# Mutating a minibinder against an Acetobacteraceae thioesterase

Target, a thioesterase from Acetobacteraceae: MANEPRLLSRATYRLWAQDRVRFGDTDRLGHVNNAKYATYFETARVELMQQVLPGPDSYFVIARIAIDFRAEIRELSTVDIGTAVTAIGRTSFTTGQAVFQGELCAATAEGVVVLVEAATRRPMPLPEALRQHLTTLAPVEG

Starting binder: RRIRLRLYYNLRTGRWSIVVEVEGFRSEEEVRRFKREARRFKEKGYFVSIEVHEPEEGYLVINATTSSIEDVERLLAFLSR

Predicted starting complex, target first:
């Protein structure tokens, strides 16, 4: 649920990535194009994926992305992207993410990531080591 | 105005399903302008399918299907206008 209230708080997140708002990321009025938010969330997802390796015979697929665009981001600065694992299923896990610029939460996202067996292209169970790692990335409880 | 985007990827077909909810328009005129612009965007033919609905007054839903992530980017750019 991209509009979940806990996603709006920086304190919710244990895993962080940074990205820069590049000159080309904005329209001629200096507003970040909505399409570029997807890029910022991708940067954070790559950071997560680099910590969890699915093995040579599998890969991750993004089965769902929900984004709530909340506020504009200023150009020529950095953004912080928080990522939490909000649910862990049999073959998939759910991420909650938010893009911050300072104290401003500019967007939130929810994603469902599915582990897929390369040979069959079918979802496969999450290995126990991966499940254990994803648990460490759960939202910080108040 | 408020915009919510949901993207679903179908592993079997390789297509994206897109749902956009738009609300919080300031006036009926703003709604009419958005609908005209959305109709022009729909006519460009980027998507396998795209439909614009108004289930409640001032609340619009765009449902679309595409095989290309570039079409998603085009829709997001339209929504930023």
């Amino acid at each position: 649920m991209a509009n979940e209230p806990r996603l709006l708080s920086r304190a919710t997140y244990r895993l962080w990535a940074q990205d820069r708002v590049r000159f080309g990321d904005t329209d001629r009025l200096g507003h970040v194009n909505n399409a570029k938010y997807a890029t910022y969330f991708e940067t954070a997802r790559v950071e997560l994926m680099q910590q969890v390796l699915p093995g040579p015979d599998s890969y991750f697929v993004i089965a769902r992305i929900a984004i709530d665009f909340r506020a504009e981001i200023r150009e020529l600065s950095t953004v912080d992207i928080g990522t939490a694992v909000t649910a862990i299923g049999r073959t998939s896990f759910t991420t909650g993410q938010a893009v911050f610029q300072g104290e401003l939460c500019a967007a939130t996202a929810e994603g469902v990531v599915v582990l897929v067996e390369a040979a069959t292209r079918r979802p496969m169970p999450l290995p126990e080591a991966l499940r254990q790692h994803l648990t460490t990335l759960a939202p910080v409880e108040g | 105005r408020r915009i919510r985007l949901r993207l679903y990827y179908n592993l079997r077909t390789g297509r994206w399903s897109i749902v956009v909810e738009v609300e919080g328009f300031r006036s009926e005129e703003e709604v009419r302008r958005f609908k005209r612009e959305a109709r022009r965007f729909k006519e460009k033919g980027y998507f396998v399918s795209i439909e614009v609905h108004e289930p409640e007054e001032g609340y619009l839903v765009i449902n679309a299907t595409t095989s290309s992530i570039e079409d998603v980017e085009r829709l997001l750019a339209f929504l930023s206008r």

All structures and binding outcomes here are computed predictions, and none has been tested by experiment.

## The first strand and its surroundings

The first variant is R2G/L7F. Binder R2 forms a salt bridge with target D68, while L7 hydrogen-bonds to target I65 through the backbone and packs against it. If we introduce this pair, the prediction is looser binding than at the start. The variant cannot be placed reliably, so the lost salt bridge and the bulkier ring both remain suspects.

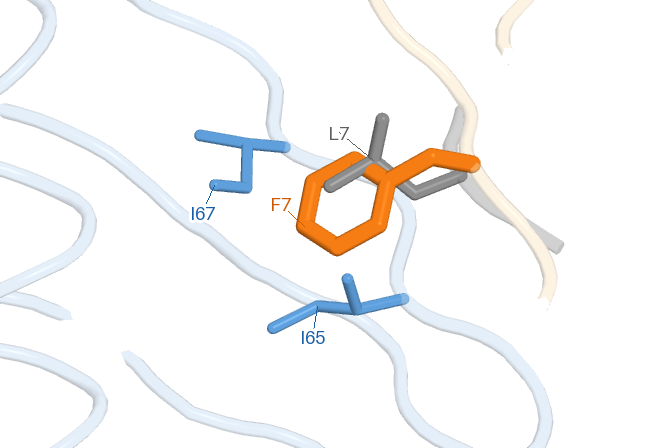
L7F near target I65 and I67, with the old side chain in gray, the new one in orange and target residues in blue. These views use one predicted model apiece and draw its polar contacts as dashes; the text goes by what most predictions agree on, which may be fewer bonds.

N10D/E51S changes binder residues with no steady target contact. This variant is predicted to bind about as well as the starting design, although its pose is uncertain. The starting design is kept.

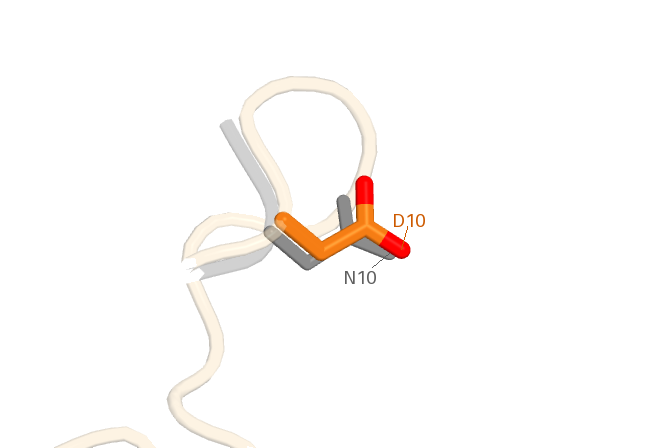
N10D, with no target residue close enough to draw.

A77T/S80V alters the binder's second helix, where A77 grazes target N33 and S80 hydrogen-bonds to the backbone of target N34. The modelled interface is plausibly less stable, and the pair is dropped. No dependable pose emerges, but valine lacks serine's hydroxyl, which may be part of the cost.

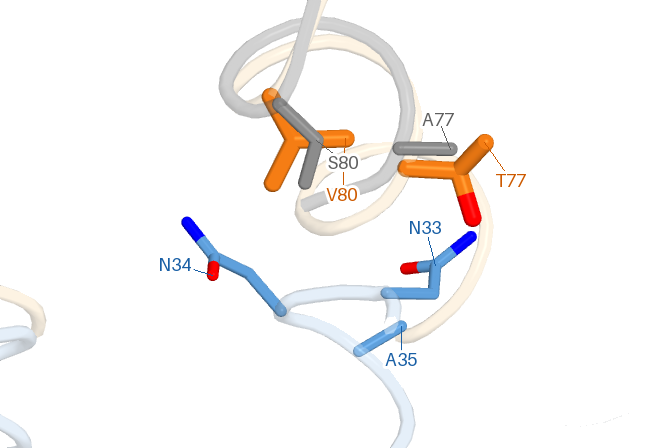
S80V and A77T beside target N33, N34 and A35.

Next is R6E/L11I. Binder R6 packs on target A66 but sits near the like charge of target R64, and L11 rests on target V61 and V116. Compared with the starting design, the pair is predicted to enhance affinity, and it becomes the best design so far. E6 forms a salt bridge with R64, I11 keeps V61, and binder R4 picks up target M1 and N3. Turning repulsion into attraction is a likely reason, though the mutations are not tested separately.

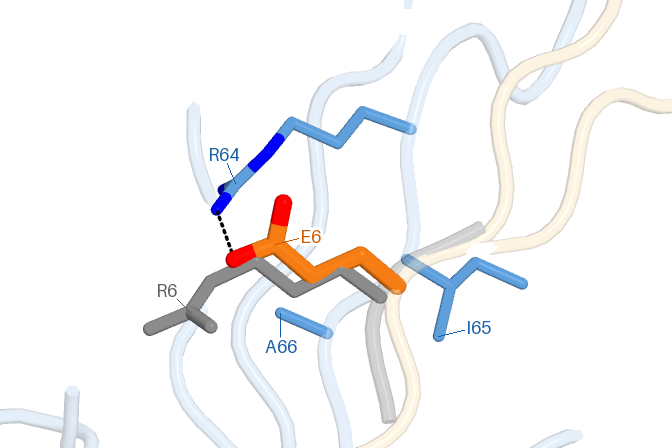
R6E beside target R64, I65 and A66.

## The helix contact and the paired strands

In E23D/L76F, binder E23 has no steady target contact, whereas L76 packs against target N34, A35 and F69. The pair is expected to weaken binding and is set aside. F76 holds none of those contacts, and binder L5 loses its packing on target I67. The ring probably fits poorly where leucine sat.

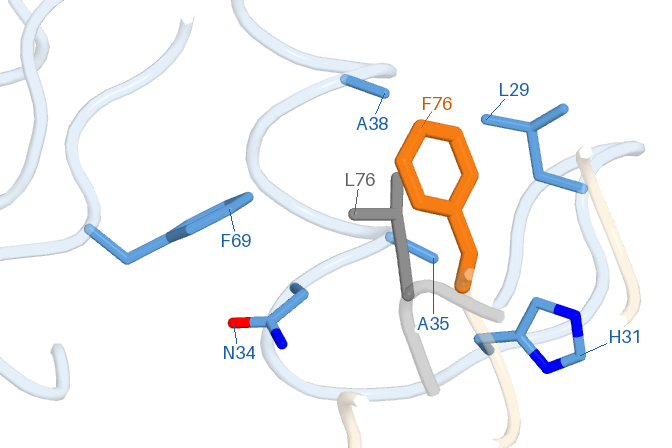
L76F among target L29, H31, N34, A35, A38 and F69.

L7A/Y9L trims the binder's first strand. L7 packs on target I65 and Y9 on target V61, and their backbones pair with target I65 and A63. With these mutations we see tighter predicted binding, and both are carried forward. The backbone pairing survives, A7 gives up its packing, L9 packs on A63, and binder S80 gains a hydrogen bond to target N33. Smaller side chains may let the strand and helix settle better against the target.

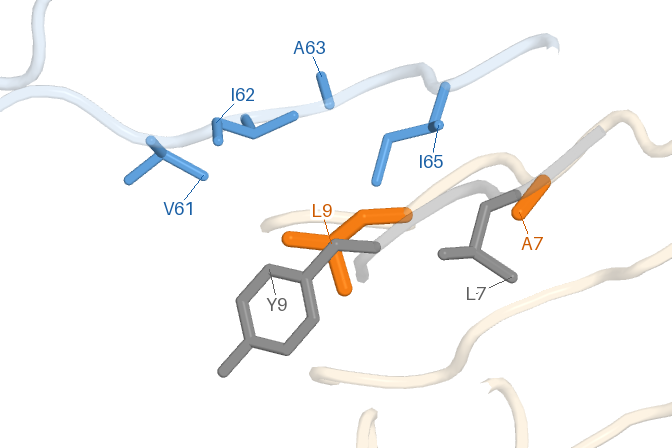
Y9L and L7A along target V61, I62, A63 and I65.

L5K/Y8E/S80N touches both strand and helix. Binder L5 pairs with the backbone of target I67, Y8 packs on and hydrogen-bonds to target R64, and S80 engages target N33 and N34. This variant is predicted to be a much weaker binder than the best design so far and is discarded. It has no trustworthy pose. Lysine's charge beside hydrophobic I67 is one possible cause among the three changes.

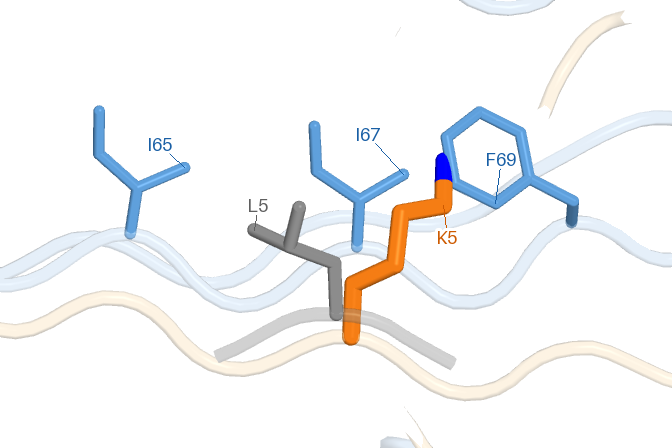
L5K laid onto the earlier design's pose, near target I65, I67 and F69.

In E6D/I11M, binder E6 holds the salt bridge to target R64, and I11 lies on target V61 and V114. The modelled interface is plausibly more stable, making this the best design so far. D6 and M11 keep the same partners, and binder W16 now packs on target A63. The shorter acid or the flexible methionine may allow a closer fit, but the contacts do not say which.

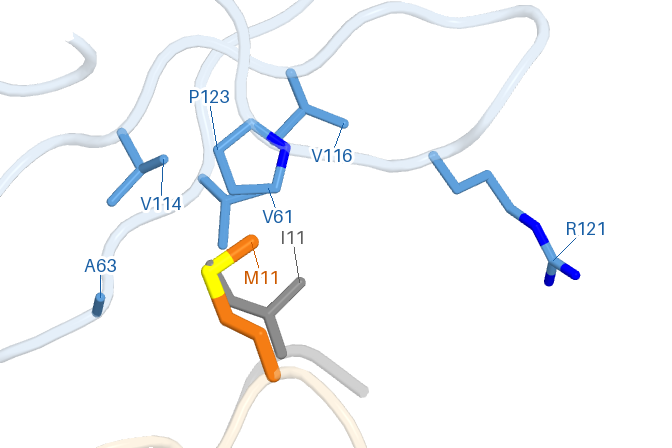
I11M near target V61, A63, V114, V116 and P123.

## The target's N-terminus and the interface center

R1K/E21Q changes binder R1, which has no steady partner, and E21, which only brushes target M1. Compared with the best design so far, it is predicted to preserve affinity and is not adopted. Neither new residue holds a target contact, so little seems to be at stake here.

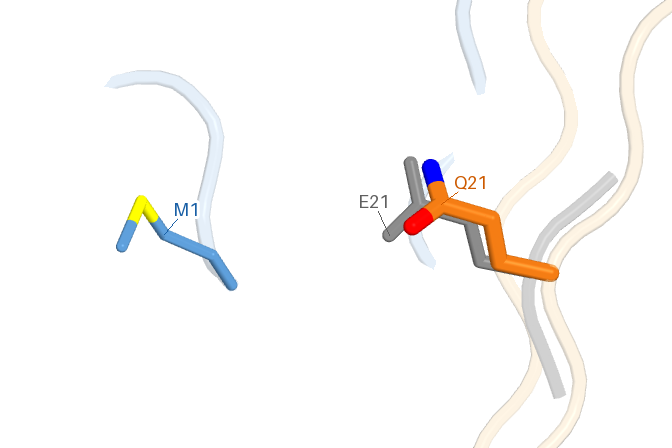
E21Q near target M1.

D6F/L76K replaces binder D6, the partner of target R64 and A66, and L76, which sits against target N34, A35 and F69. It is expected to weaken binding greatly and is dropped. The model finds no convincing placement. Either change could hurt, since one removes a salt bridge and the other puts a charge into a partly hydrophobic site.

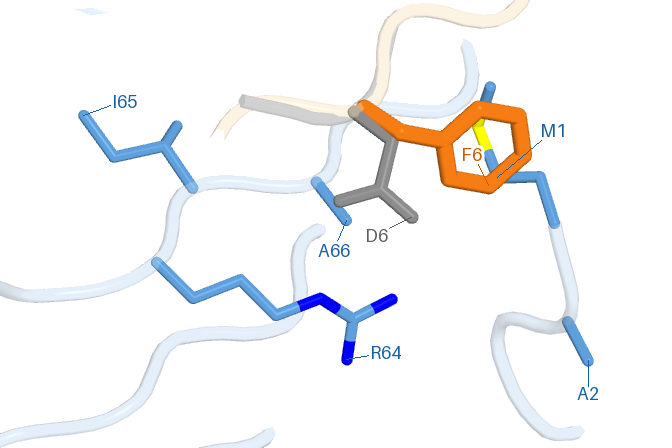
D6F laid onto the earlier design's pose, near target M1, A2, R64, I65 and A66.

A7D/S80V alters binder A7, paired with the backbone of target I65, and S80, hydrogen-bonded to target N33 and N34. If we introduce both, the prediction is far looser binding, so neither is kept. The pose is unresolved. Aspartate beside I65 would probably be costly to strip of water, and valine again removes the hydroxyl at position 80.

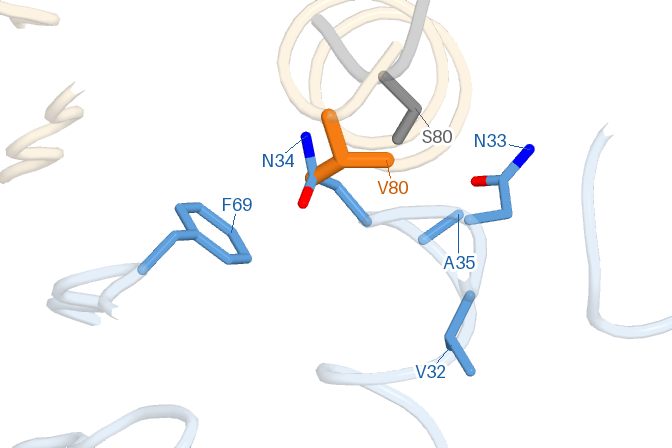
S80V laid onto the earlier design's pose, near target V32, N33, N34, A35 and F69.

In R4N/A7V, binder R4 lies against target D68, and A7 makes its backbone pairing with target I65. The variant is predicted to be a much weaker binder and is discarded, again without a reliable pose. Valine usually suits a strand, but its branching close to the backbone may crowd this spot. Losing the positive charge near D68 could matter as much.

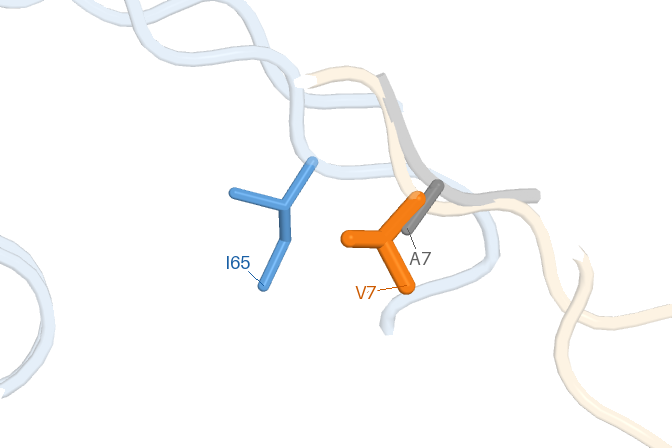
A7V beside target I65.

R2F/Y8W changes binder R2, which forms a salt bridge with target D68 but lies near target R70, and Y8, which packs on and hydrogen-bonds to target R64. The modelled interface is plausibly as stable as before, and the best design so far stays. F2 packs on D68 and W8 on R64. Binder R4 takes over the salt bridge to D68, which may offset its loss at position 2.

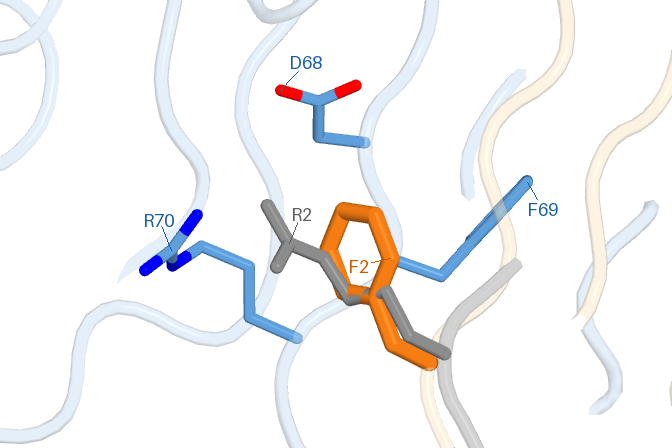
R2F near target D68, F69 and R70.

## The second helix and the neighboring strand

D6M/I69A/L76V replaces binder D6, salt-bridged to target R64, along with I69, which grazes target I65, and L76, packed on target N34, A35 and F69. Compared with the best design so far, it is predicted to reduce affinity sharply and is dropped. M6 makes no salt bridge, A69 has no steady contact, and V76 packs on target A38 and I67 instead. Binder M11 also loses target V61 and V114, suggesting a disturbance across the interface.

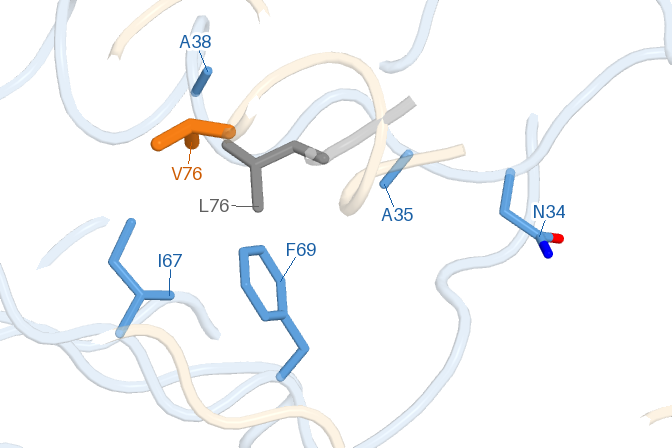
L76V among target N34, A35, A38, I67 and F69.

In L9M/L76R, binder L9 pairs with and packs on target A63, and L76 occupies its site by target N34, A35 and F69. The pair is expected to weaken binding greatly and is not kept. M9 retains leucine's contacts, but R76 packs only on target I67, and binder L79 and S80 lose hydrogen bonds to target N34 and N33. This points to position 76, where aromatic, shorter and charged replacements have all appeared in poorer variants.

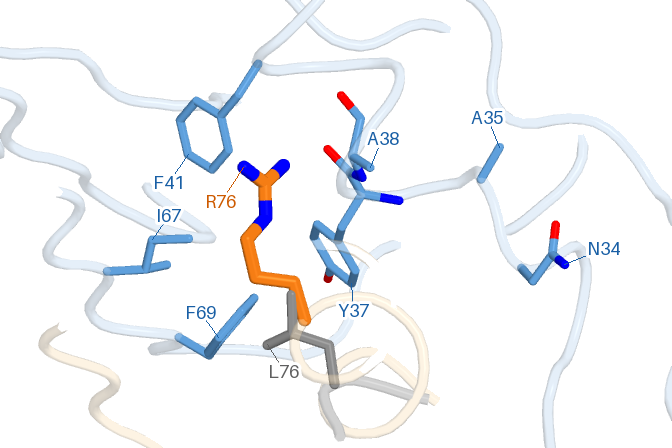
L76R among target N34, A35, Y37, A38, F41, I67 and F69.

R74L/A77S changes binder R74, which has no steady target contact, and A77, which lightly touches target N33 and A35. With both in place we see tighter predicted binding, and they are carried forward. L74 stays off the target, while S77 hydrogen-bonds to N33 as S80 gives up its own bond to that residue. Binder R2 gains a hydrogen bond to the backbone of target F69. A small hydroxyl may suit position 77, though the earlier threonine, tried alongside S80V, brought no gain.

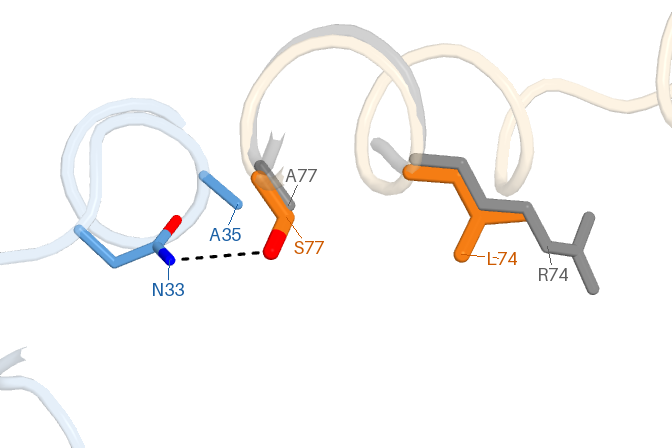
A77S and R74L, with target N33 and A35.

In I3M/Y8N/E73K, binder I3 pairs with and packs on target F69, Y8 lies on target R64, and E73 sits near the like charge of target E42. This variant is predicted to be a stronger binder and becomes the best design so far. M3 and N8 keep their predecessors' contacts, while K73 forms a salt bridge with E42 and packs on target A38. Binder L5 and I69 gain packing on target I67 and I65. The charge reversal is the likeliest contributor, although it is not isolated and binder E70 now lies near E42.

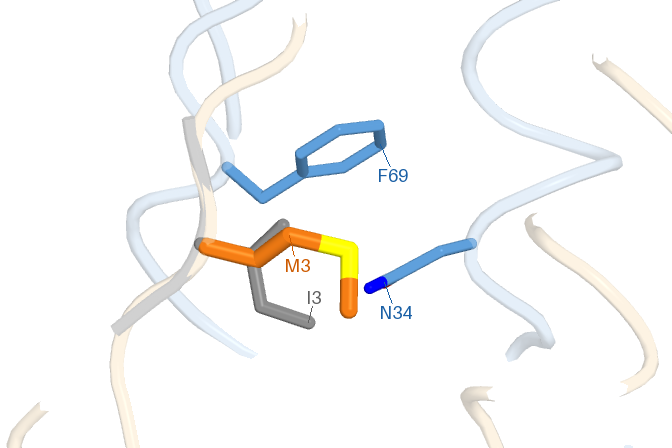
I3M near target N34 and F69.

R40A/I69F alters binder R40, which has no steady partner, and I69, which packs on target I65. The modelled interface is plausibly as stable as before, and the pair is not adopted. The new phenylalanine also packs on I65, suggesting that either hydrophobic side chain can serve.

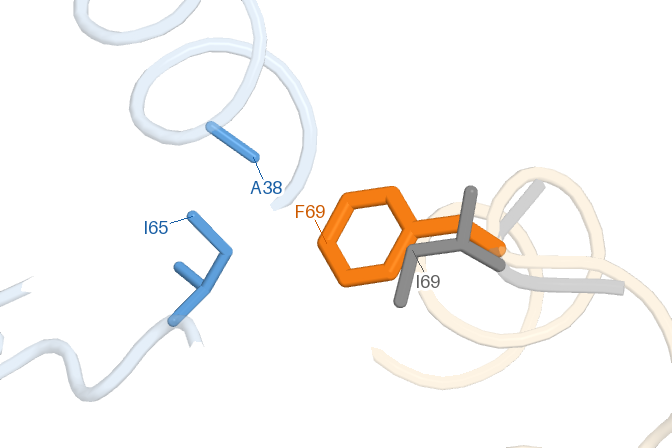
Binder I69F near target A38 and I65.

In L5W/S80V, binder L5 pairs with and packs on target I67, and S80 hydrogen-bonds to the backbone of target N34. Compared with the best design so far, it is predicted to reduce affinity sharply and is discarded. W5 keeps both contacts with I67, and V80 packs on target N33 and N34 without the hydrogen bond. Binder W16 and I69 lose their packing on target I62 and I65. Tryptophan's bulk may shift its neighbors, and the missing hydroxyl may add to the cost.

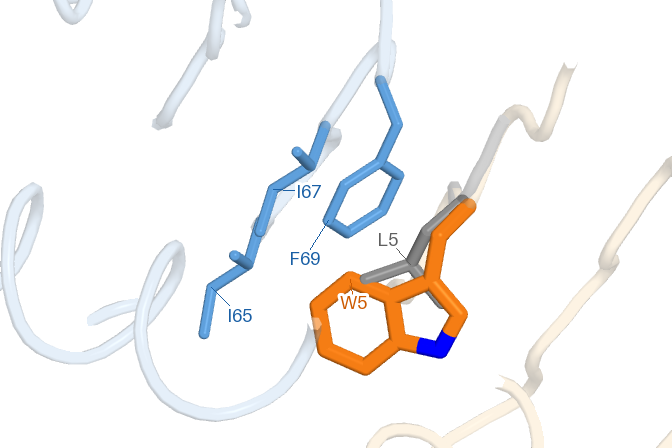
L5W near target I65, I67 and F69.

## What this target wants from a binder

The best design overall comes from the I3M/Y8N/E73K step and also carries R6D, L7A, Y9L, L11M, R74L and A77S. Its interface is modelled with confidence, and it is predicted to bind far better than the starting design.

Final binder: RRMRLDANLNMRTGRWSIVVEVEGFRSEEEVRRFKREARRFKEKGYFVSIEVHEPEEGYLVINATTSSIEDVKLLLSFLSR

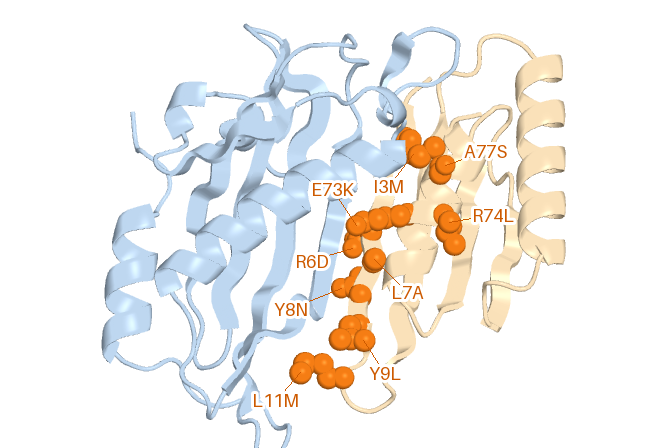
The final complex, with the target in pale blue, the binder in pale orange and side chains that differ from the start as orange spheres.

The predictions favor a binder strand whose residues 3, 5, 7 and 9 pair through the backbone with target F69, I67, I65 and A63. Modest hydrophobic side chains suit these positions: methionine or isoleucine at 3, leucine at 5, alanine at 7 and leucine at 9. Binder M11, W16 and I69 extend the packing over target V61, V114, I62, A63 and I65.

They also favor complementary charges, with an acid at binder position 6 facing target R64 and a lysine at 73 facing target E42. On the helix, the preferred arrangement is leucine at 76 against target N34, A35 and F69, with serines at 77 and 80 hydrogen-bonding to target N33 and N34.

The changes to avoid, by these predictions, are replacing L76 or S80, removing the acid at 6, and placing a charge or a large ring at 5 or 7. R4N/A7V is also disfavored, while positions 2 and 8 appear more tolerant. Because every variant combines mutations, each single-position preference remains an inference.